Engineer: The target is bacterial 6-carboxy-5,6,7,8-tetrahydropterin synthase: MLLVSKEFTFDAAHNLVKYHGKCEKLHGHTYKLVVTVAGEKDEEGMVIDFLELKRIVQEKVLNRLDHSYINEIIPQPSAENIAEWIWKQLETELHSERYFLYEIKVYETPTSYVTLKKNM

The starting nanobody, numbered sequentially along its chain, is: EVQLVESGGGVVQPGGSLRLSCAASGFTFSTFYMYWYRQAAGIERELIASISSGGYPYYVDSVKGRFTISRDNSENTMYLQMNSLRAEDTGLYYCAALEFLYGGEAYLYWGQGTLVTVSS

Predicted complex (target, then binder):
Amino acid sequence: MLLVSKEFTFDAAHNLVKYHGKCEKLHGHTYKLVVTVAGEKDEEGMVIDFLELKRIVQEKVLNRLDHSYINEIIPQPSAENIAEWIWKQLETELHSERYFLYEIKVYETPTSYVTLKKNM
Amino acid sequence: EVQLVESGGGVVQPGGSLRLSCAASGFTFSTFYMYWYRQAAGIERELIASISSGGYPYYVDSVKGRFTISRDNSENTMYLQMNSLRAEDTGLYYCAALEFLYGGEAYLYWGQGTLVTVSS
């Protein structure tokens, strides 16, 4: 079984405590997302086309999260909760007779990440 | 300085329609993630719709199918088309804008609000 991965980045802003002024300063953060699909090659020798993988992740995840106030999407936006939200958006989209969503990694910093894997 | 000015509020009968505008000035509108919030009397301000800088909309369940958020980057204006209005839609409607700055800072700016009253 082959594992096929693609890396993405997105920026999001969050706060730990709500503030009700005219202007709120938030913490901006650059995340890295690694999406891994597992499966068998098709007639073209691919598990999934990287362009199709990119399109699905863009449409289902990045269009919503990139440059967002992430607390409105994920009220407690720990890296763990972000990973779970992303998994829910991708799981059925990255599934076929030949492949399935195997793993995602969400990096909060270059050296700190959460891995969410399919239960197997 | 970022300024957000809402307009288009008023009194309307149940089942009616209104179109709200949020005029932005002070920064490049096209880079902002934009939001509509609503506040009914005695209740905390709640998100009702948002639109990414790329024009990707989001709606909470209570307004989905009835409200349409849009933006016109050439006019620096966001809109909220509200159809099939109900008494529970009565409240003060705010726009908000999220700006990312270099160095990991982000700011959420608020308008002053425009009043919508749905009554017979």
């Amino acid at each position: 079984m082959l594992l096929v991965s693609k890396e993405f980045t997105f920026d999001a802003a969050h706060n730990l405590v709500k503030y009700h002024g005219k202007c709120e300063k938030l913490h901006g953060h650059t995340y890295k997302l690694v999406v891994t699909v597992a499966g068998e090659k098709d007639e073209e020798g691919m598990v999934i086309d990287f362009l199709e993988l990119k399109r699905i992740v863009q449409e289902k995840v990045l269009n919503r999260l990139d440059h967002s106030y992430i607390n409105e999407i994920i009220p407690q936006p720990s890296a763990e909760n972000i990973a779970e939200w992303i998994w829910k958006q991708l799981e059925t989209e990255l599934h076929s007779e030949r492949y399935f969503l195997y793993e995602i990694k969400v990096y909060e910093t270059p050296t700190s990440y959460v891995t969410l894997k399919k239960n197997m | 300085e970022v300024q957000l000015v809402e307009s288009g509020g008023g009194v309307v009968q149940p089942g009616g329609s209104l179109r709200l505008s949020c005029a932005a000035s002070g920064f490049t509108f096209s880079t902002f993630y934009m939001y509509w919030y609503r506040q009914a009397a005695g209740i905390e301000r709640e998100l009702i719709a948002s639109i990414s800088s790329g024009g990707y909309p989001y709606y909470v369940d209570s307004v989905k199918g009835r409200f349409t958020i849009s933006r016109d980057n050439s006019e620096n204006t966001m809109y909220l088309q509200m159809n099939s209005l109900r008494a529970e839609d009565t409240g003060l409607y705010y726009c908000a804008a999220l700006e990312f700055l270099y160095g990991g800072e982000a700011y959420l700016y608020w308008g002053q609000g425009t009043l919508v009253t749905v009554s017979s």

Analyst: Every structure and outcome here comes from computational prediction, not from measurement.

Engineer: In the binder's CDR3, Phe100 rests against target Asp11, Ala12, Ala13 and His67, and Ala106 shares a backbone hydrogen bond with target Leu26. How does Phe100Asp/Ala106Asn affect affinity?

Analyst: Predicted affinity drops sharply, and no reliable binding mode emerges. Replacing a ring with a carboxylate beside target Asp11 may be costly, but the mutations aren't separated.

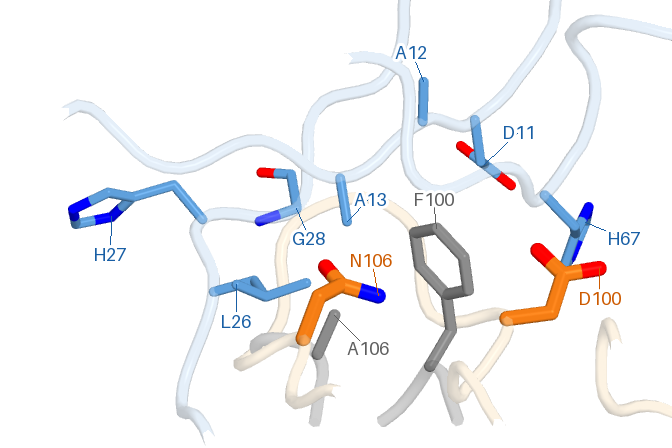
Phe100Asp/Ala106Asn overlaid on the baseline pose, with old side chains gray, new ones orange, and target residues including Asp11, Leu26 and His67 blue. In every panel, a dashed line is a polar contact in that particular model; the discussion ignores those that don't recur across predictions.

Engineer: In CDR1, Tyr35 touches target Tyr69 and hydrogen-bonds to its backbone. In CDR2, Tyr56 leans on target Asn63. Would Tyr35Ile/Tyr56Phe strengthen the grip?

Analyst: No, the predicted grip is far weaker. The binder's placement becomes uncertain, so contacts can't show which loss matters.

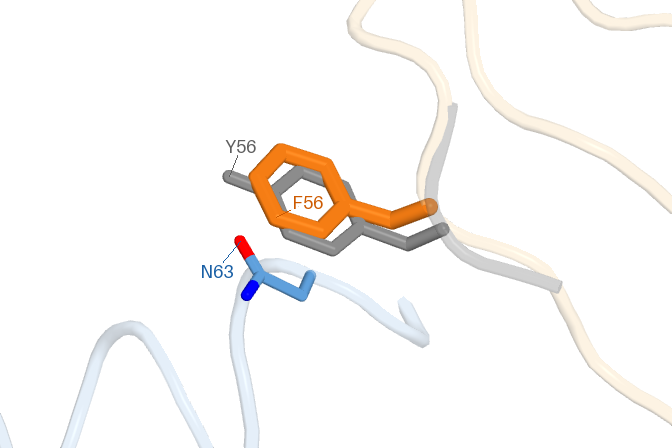
Tyr56Phe beside target Asn63.

Engineer: CDR1's Tyr33 hydrogen-bonds to target Arg64, both backbone and side chain, and touches target His67 and Ser68. CDR2's Tyr58 lies against that arginine. Does Tyr33Arg/Tyr58Asp favour complex formation?

Analyst: It is predicted to, and this becomes the baseline. Arg33 hydrogen-bonds to the target backbone at Asn63, Arg64 and Asp66 and still touches Ser68, while Asp58 forms a salt bridge with target Arg64. Arginine probably suits the carbonyls exposed where the helix ends, though either mutation could supply the gain.

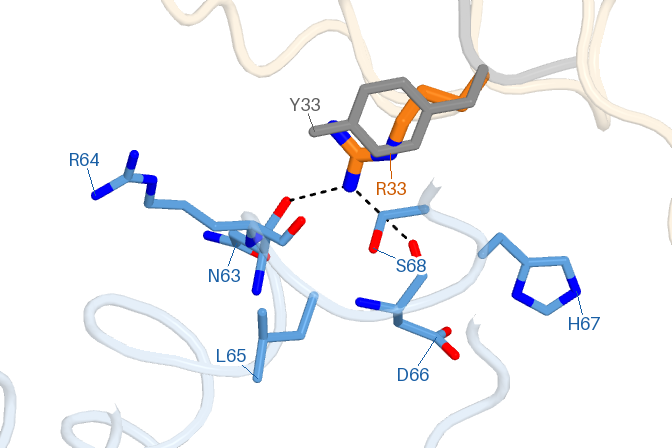
Tyr33Arg beside target Asn63 through Ser68.

Engineer: Binder Tyr35 still bonds to target Tyr69, and CDR3's Leu98 starts out against target Ala13, Ser68 and Tyr69. Is Tyr35Phe/Leu98His good or bad for binding?

Analyst: Very bad, by the prediction, with no dependable pose. Phenylalanine lacks the bonding hydroxyl, and histidine may be too polar for leucine's place.

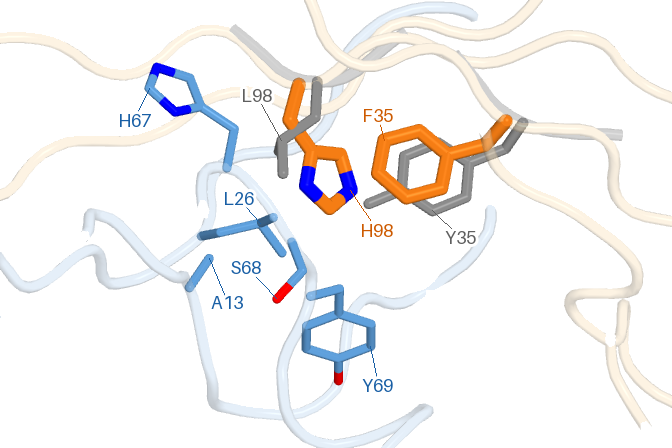
Tyr35Phe/Leu98His near target Ala13, Ser68 and Tyr69.

Engineer: Binder Tyr56 touches target Asn63, and binder Ala106 bonds to target Leu26. What does Tyr56Gln/Ala106Glu do to affinity?

Analyst: Computed affinity falls steeply, leaving the complex ill defined. Losing the ring or adding charge near target Leu26 could be responsible.

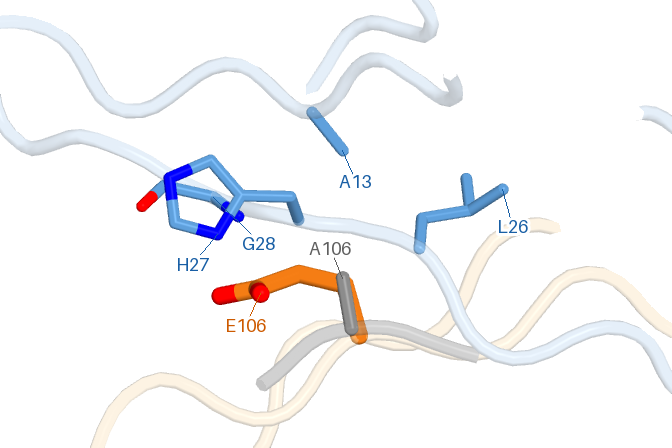
Ala106Glu near target Ala13, Leu26, His27 and Gly28.

Engineer: Binder Phe100 covers the target's Ala12 patch. CDR3's Leu108 touches target Tyr69 and makes a backbone bond with target Glu24. Would Phe100Ser/Leu108Tyr tighten the hold?

Analyst: No, the modelled hold loosens greatly. Tyr108 keeps those contacts and adds target Leu26, but Ser100 only grazes target His67, while binder Leu101 takes over target Asp11, Ala12 and Ala13. That substitute probably can't make up for the missing ring.

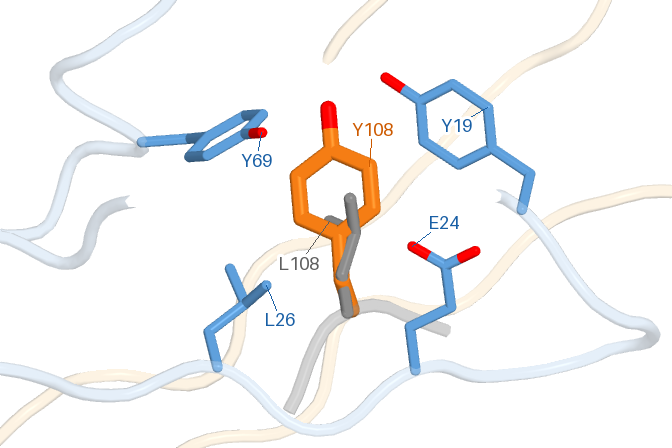
Leu108Tyr near target Glu24, Leu26 and Tyr69.

Engineer: Binder Tyr35 and Leu108 both meet target Tyr69. Is the complex favoured or disfavoured by Tyr35Phe/Leu108Trp?

Analyst: Favoured in the prediction, so both mutations carry forward. Trp108 lies against target Leu26 and Tyr69 without the Glu24 bond. Phe35 only brushes target His67, Ser68 and Tyr69, and binder Trp110 stops resting on target Lys22. The larger ring at 108 may outweigh these losses. Since Phe35 is tolerated here, Leu98His looks the likelier cause of the earlier drop.

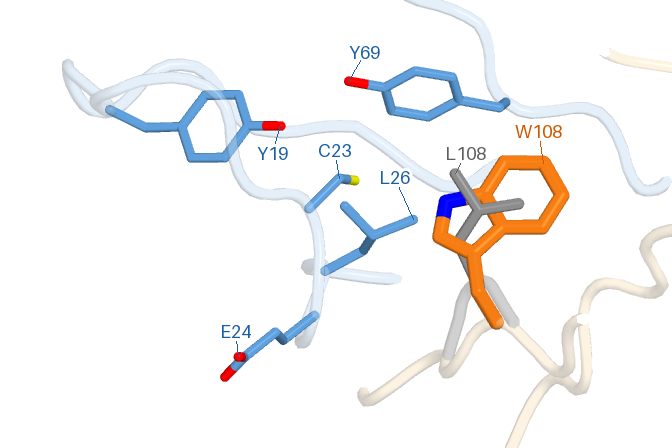
Leu108Trp near target Glu24, Leu26 and Tyr69.

Engineer: Binder Ala106 has that backbone bond with target Leu26. Good or bad for binding: Ala106Pro?

Analyst: Good, as computed, and it joins the baseline. The bond disappears, but Pro106 nestles against target Ala13, Leu26, His27 and Gly28. Binder Glu105 trades its salt bridge with target Lys25 for hydrogen bonds to target His27 and the Gly28 backbone, which binder Gly104 releases. The compact, rigid ring probably sets the loop in a better-fitting shape.

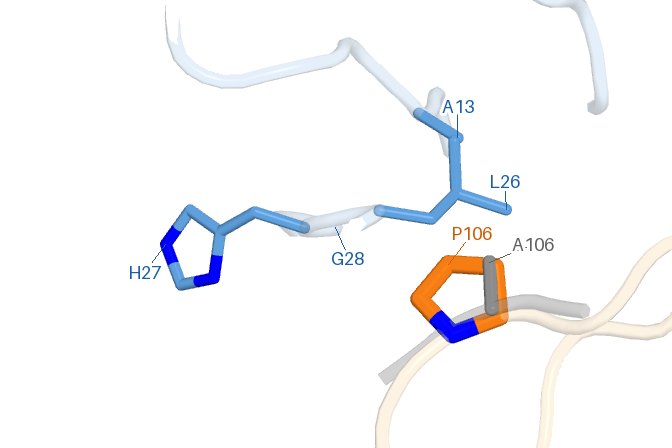
Ala106Pro beside target Ala13, Leu26, His27 and Gly28.

Engineer: With Pro106 seated there, how does Pro106Tyr affect affinity?

Analyst: Predicted affinity decreases greatly. Tyr106 touches target Ala13 and Leu26, and the backbone bonds to target Leu26 and Gly28 return, but binder Glu105 loses its new contacts. This suggests the arrangement around proline is worth more than those backbone bonds.

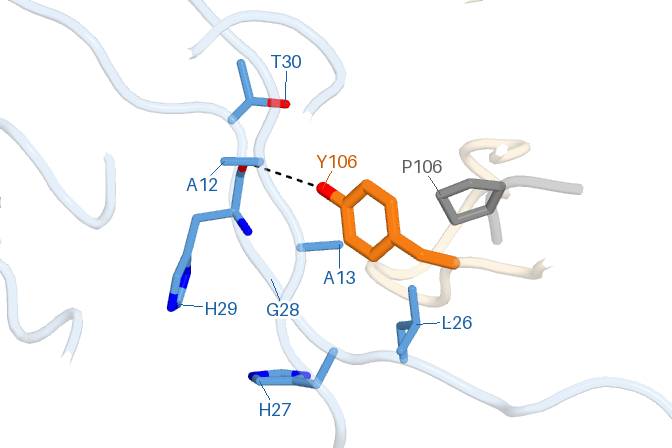
Pro106Tyr near target Ala13 and Leu26 through Thr30.

Engineer: Binder Tyr56 meets target Asn63, and binder Glu105 bonds to target His27 and Gly28. Would Tyr56Leu/Glu105Leu strengthen the grip?

Analyst: No, the expected grip is much weaker, with no trustworthy placement. Leucine can't make glutamate's side-chain hydrogen bonds, though the lost ring may also matter.

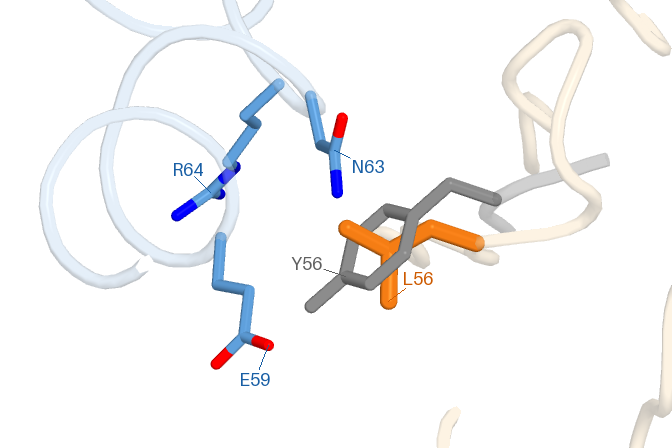
Tyr56Leu near target Glu59, Asn63 and Arg64.

Engineer: At the same two contacts, does Tyr56Trp/Glu105Ile favour the complex?

Analyst: The prediction strongly disfavours it. Trp56 still touches target Asn63, but Ile105 finds no lasting partner, and binder Asp58 loses its close fit against target Arg64. Position 105 seems to need polarity, although neither mutant changes it alone.

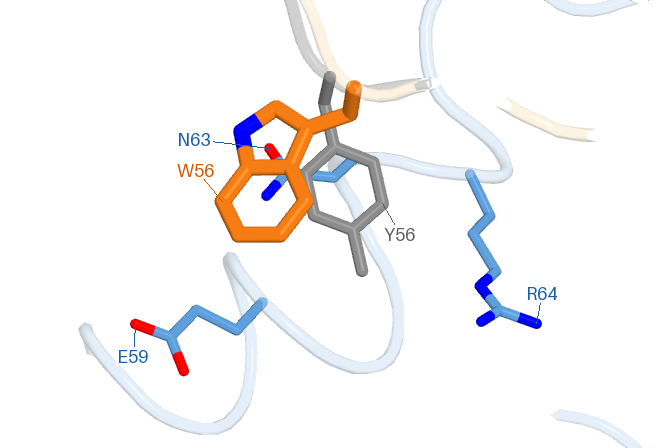
Tyr56Trp near target Glu59, Asn63 and Arg64.

Engineer: Binder Trp108 now rests on target Tyr69. Is the reversion Trp108Leu good or bad?

Analyst: Bad for predicted binding. Leu108 touches target Leu26 instead, binder Leu98 picks up target Ala13 and Ser68, and binder Arg33 loses target His67. This isolates a benefit from tryptophan, perhaps its broader surface against target Tyr69.

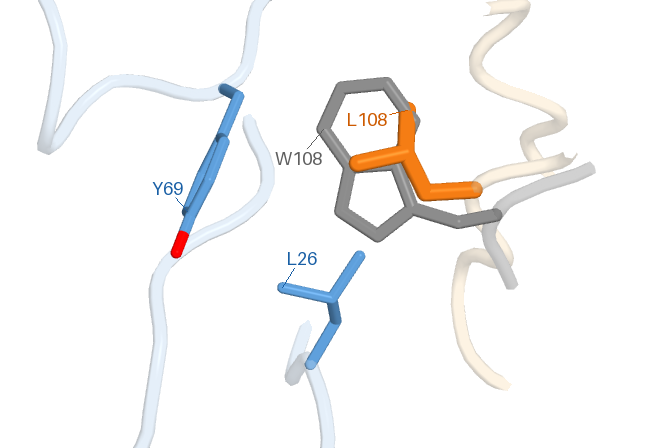
Trp108Leu beside target Leu26 and Tyr69.

Engineer: Binder Asp58 pairs with target Arg64, and binder Phe100 covers the target's Ala12 patch. What is the effect of Asp58Tyr/Phe100Gly on affinity?

Analyst: Modelled affinity plunges, and no convincing pose remains. Removing both a salt bridge and a large nonpolar side chain plausibly explains it.

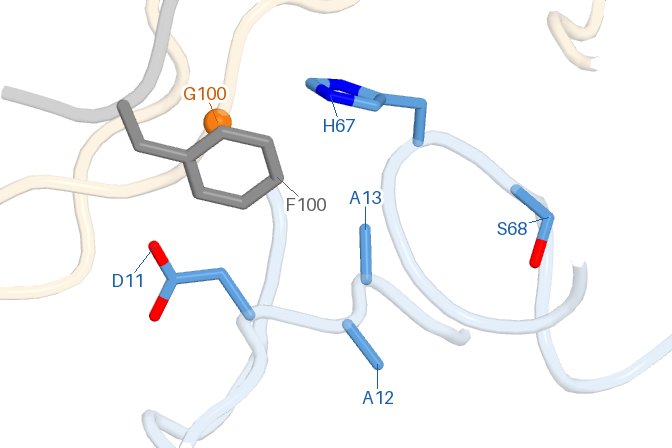
Phe100Gly near target Asp11, Ala12, Ala13 and His67.

Engineer: Binder Phe35 skims target His67 through Tyr69, and binder Asp58 has its salt bridge. Would Phe35Trp/Asp58Tyr improve the grip?

Analyst: No, it is predicted to weaken. Trp35 touches target Ser68 and hydrogen-bonds to target Glu72. Tyr58 meets target Arg64 without a salt bridge, binder Arg33 sits close to that same positive charge, and binder Glu105 loses its bond to target Gly28. Asp58 may help by offsetting repulsion between the arginines.

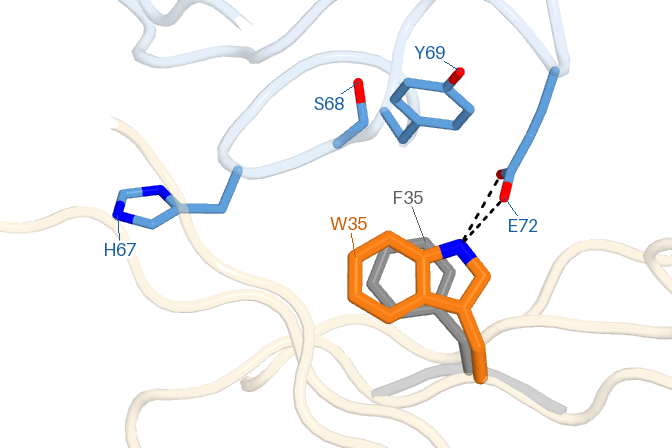
Phe35Trp near target Ser68, Tyr69 and Glu72.

Engineer: Binder Phe100 and Pro106 cover neighbouring patches that share target Ala13. Is complex formation favoured by Phe100Tyr/Pro106Arg?

Analyst: It is heavily disfavoured in the prediction, with no settled binding mode. The added hydroxyl or the long, charged arginine may fit poorly there.

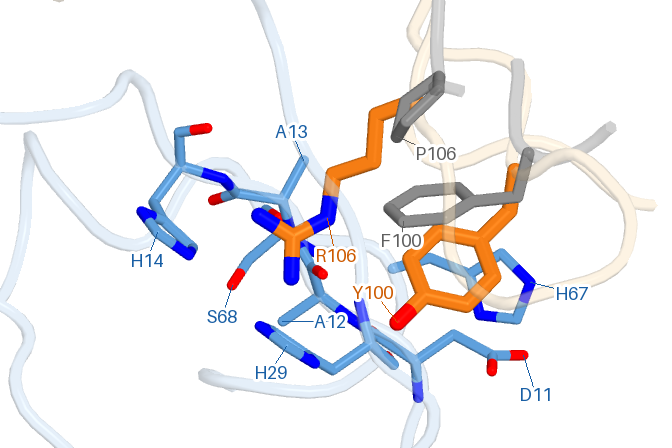
Phe100Tyr/Pro106Arg overlaid on the baseline pose, near target Asp11, Ala13, His29 and His67.

Engineer: Binder Arg33 bonds to the target backbone at Asn63, Arg64 and Asp66. Good or bad: Arg33Glu?

Analyst: Very bad for computed binding, and the binder can't be placed reliably. Glutamate cannot donate hydrogen bonds to carbonyls as tyrosine and arginine can, and its charge probably suits this helix end poorly.

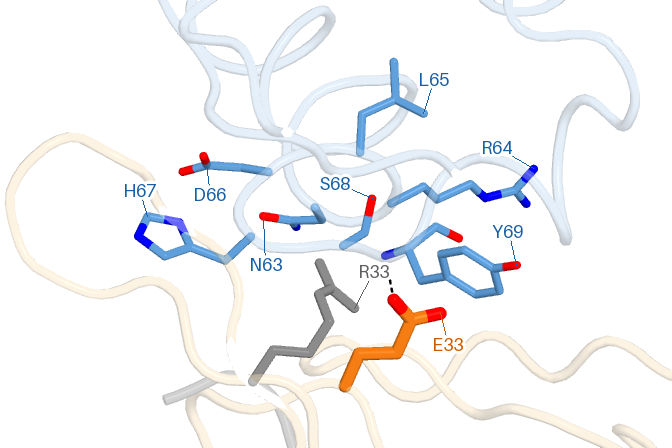
Arg33Glu beside target Asn63 through Tyr69.

Engineer: Binder Pro106 touches target Ala13 and Leu26 through Gly28, and binder Trp108 touches target Tyr69. How does Pro106Phe/Trp108Ala change affinity?

Analyst: Predicted affinity falls sharply, and the pose shifts. Phe106 reaches target His29, Ala108 touches target Leu26, and backbone bonds to target Leu26 and Glu24 return. Binder Tyr107 and Tyr109 gain contacts around target Cys23. Yet binder Glu105 loses target His27, and binder Asp58 fits less closely against target Arg64. The added contacts apparently can't replace what proline and tryptophan provide.

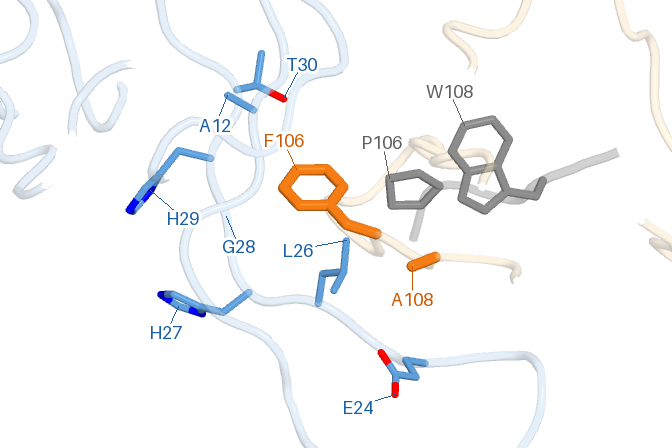
Pro106Phe/Trp108Ala near target Glu24 and Leu26 through Thr30.

Engineer: Which design comes out best?

Analyst: Tyr33Arg/Tyr35Phe/Tyr58Asp/Ala106Pro/Leu108Trp, which has a confidently modelled interface and is predicted to bind far better than the start: EVQLVESGGGVVQPGGSLRLSCAASGFTFSTFRMFWYRQAAGIERELIASISSGGYPDYVDSVKGRFTISRDNSENTMYLQMNSLRAEDTGLYYCAALEFLYGGEPYWYWGQGTLVTVSS

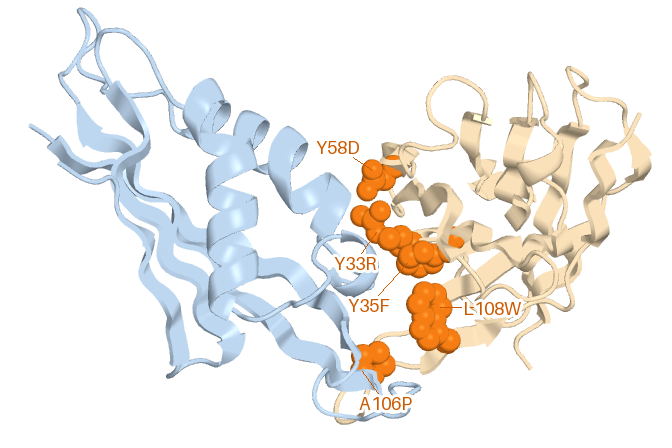
The final complex, with the target pale blue, the binder pale orange and the changed side chains as orange spheres.

Engineer: What does this target want from a binder?

Analyst: At the target's helix end, the predictions favour a positive hydrogen-bond donor at binder position 33 and an acid at 58 to pair with target Arg64. In CDR3, they favour proline at 106 against the target's Leu26 to Gly28 strand and tryptophan at 108 against target Tyr69.

They also favour keeping binder Phe100 on the target's Ala12 patch, Glu105 bonded to target His27, Leu98 against target Tyr69 and Tyr56 against target Asn63, though that evidence comes from paired mutations. Position 35 can do without its hydroxyl. Framework Tyr37 and Leu47 contact target Glu72 but remain untested.

The predictions argue against an acid at 33, small residues at 100, aliphatic ones at 105 and bulky or charged ones at 106. In CDR3, they appear to reward side-chain fit over extra backbone hydrogen bonds.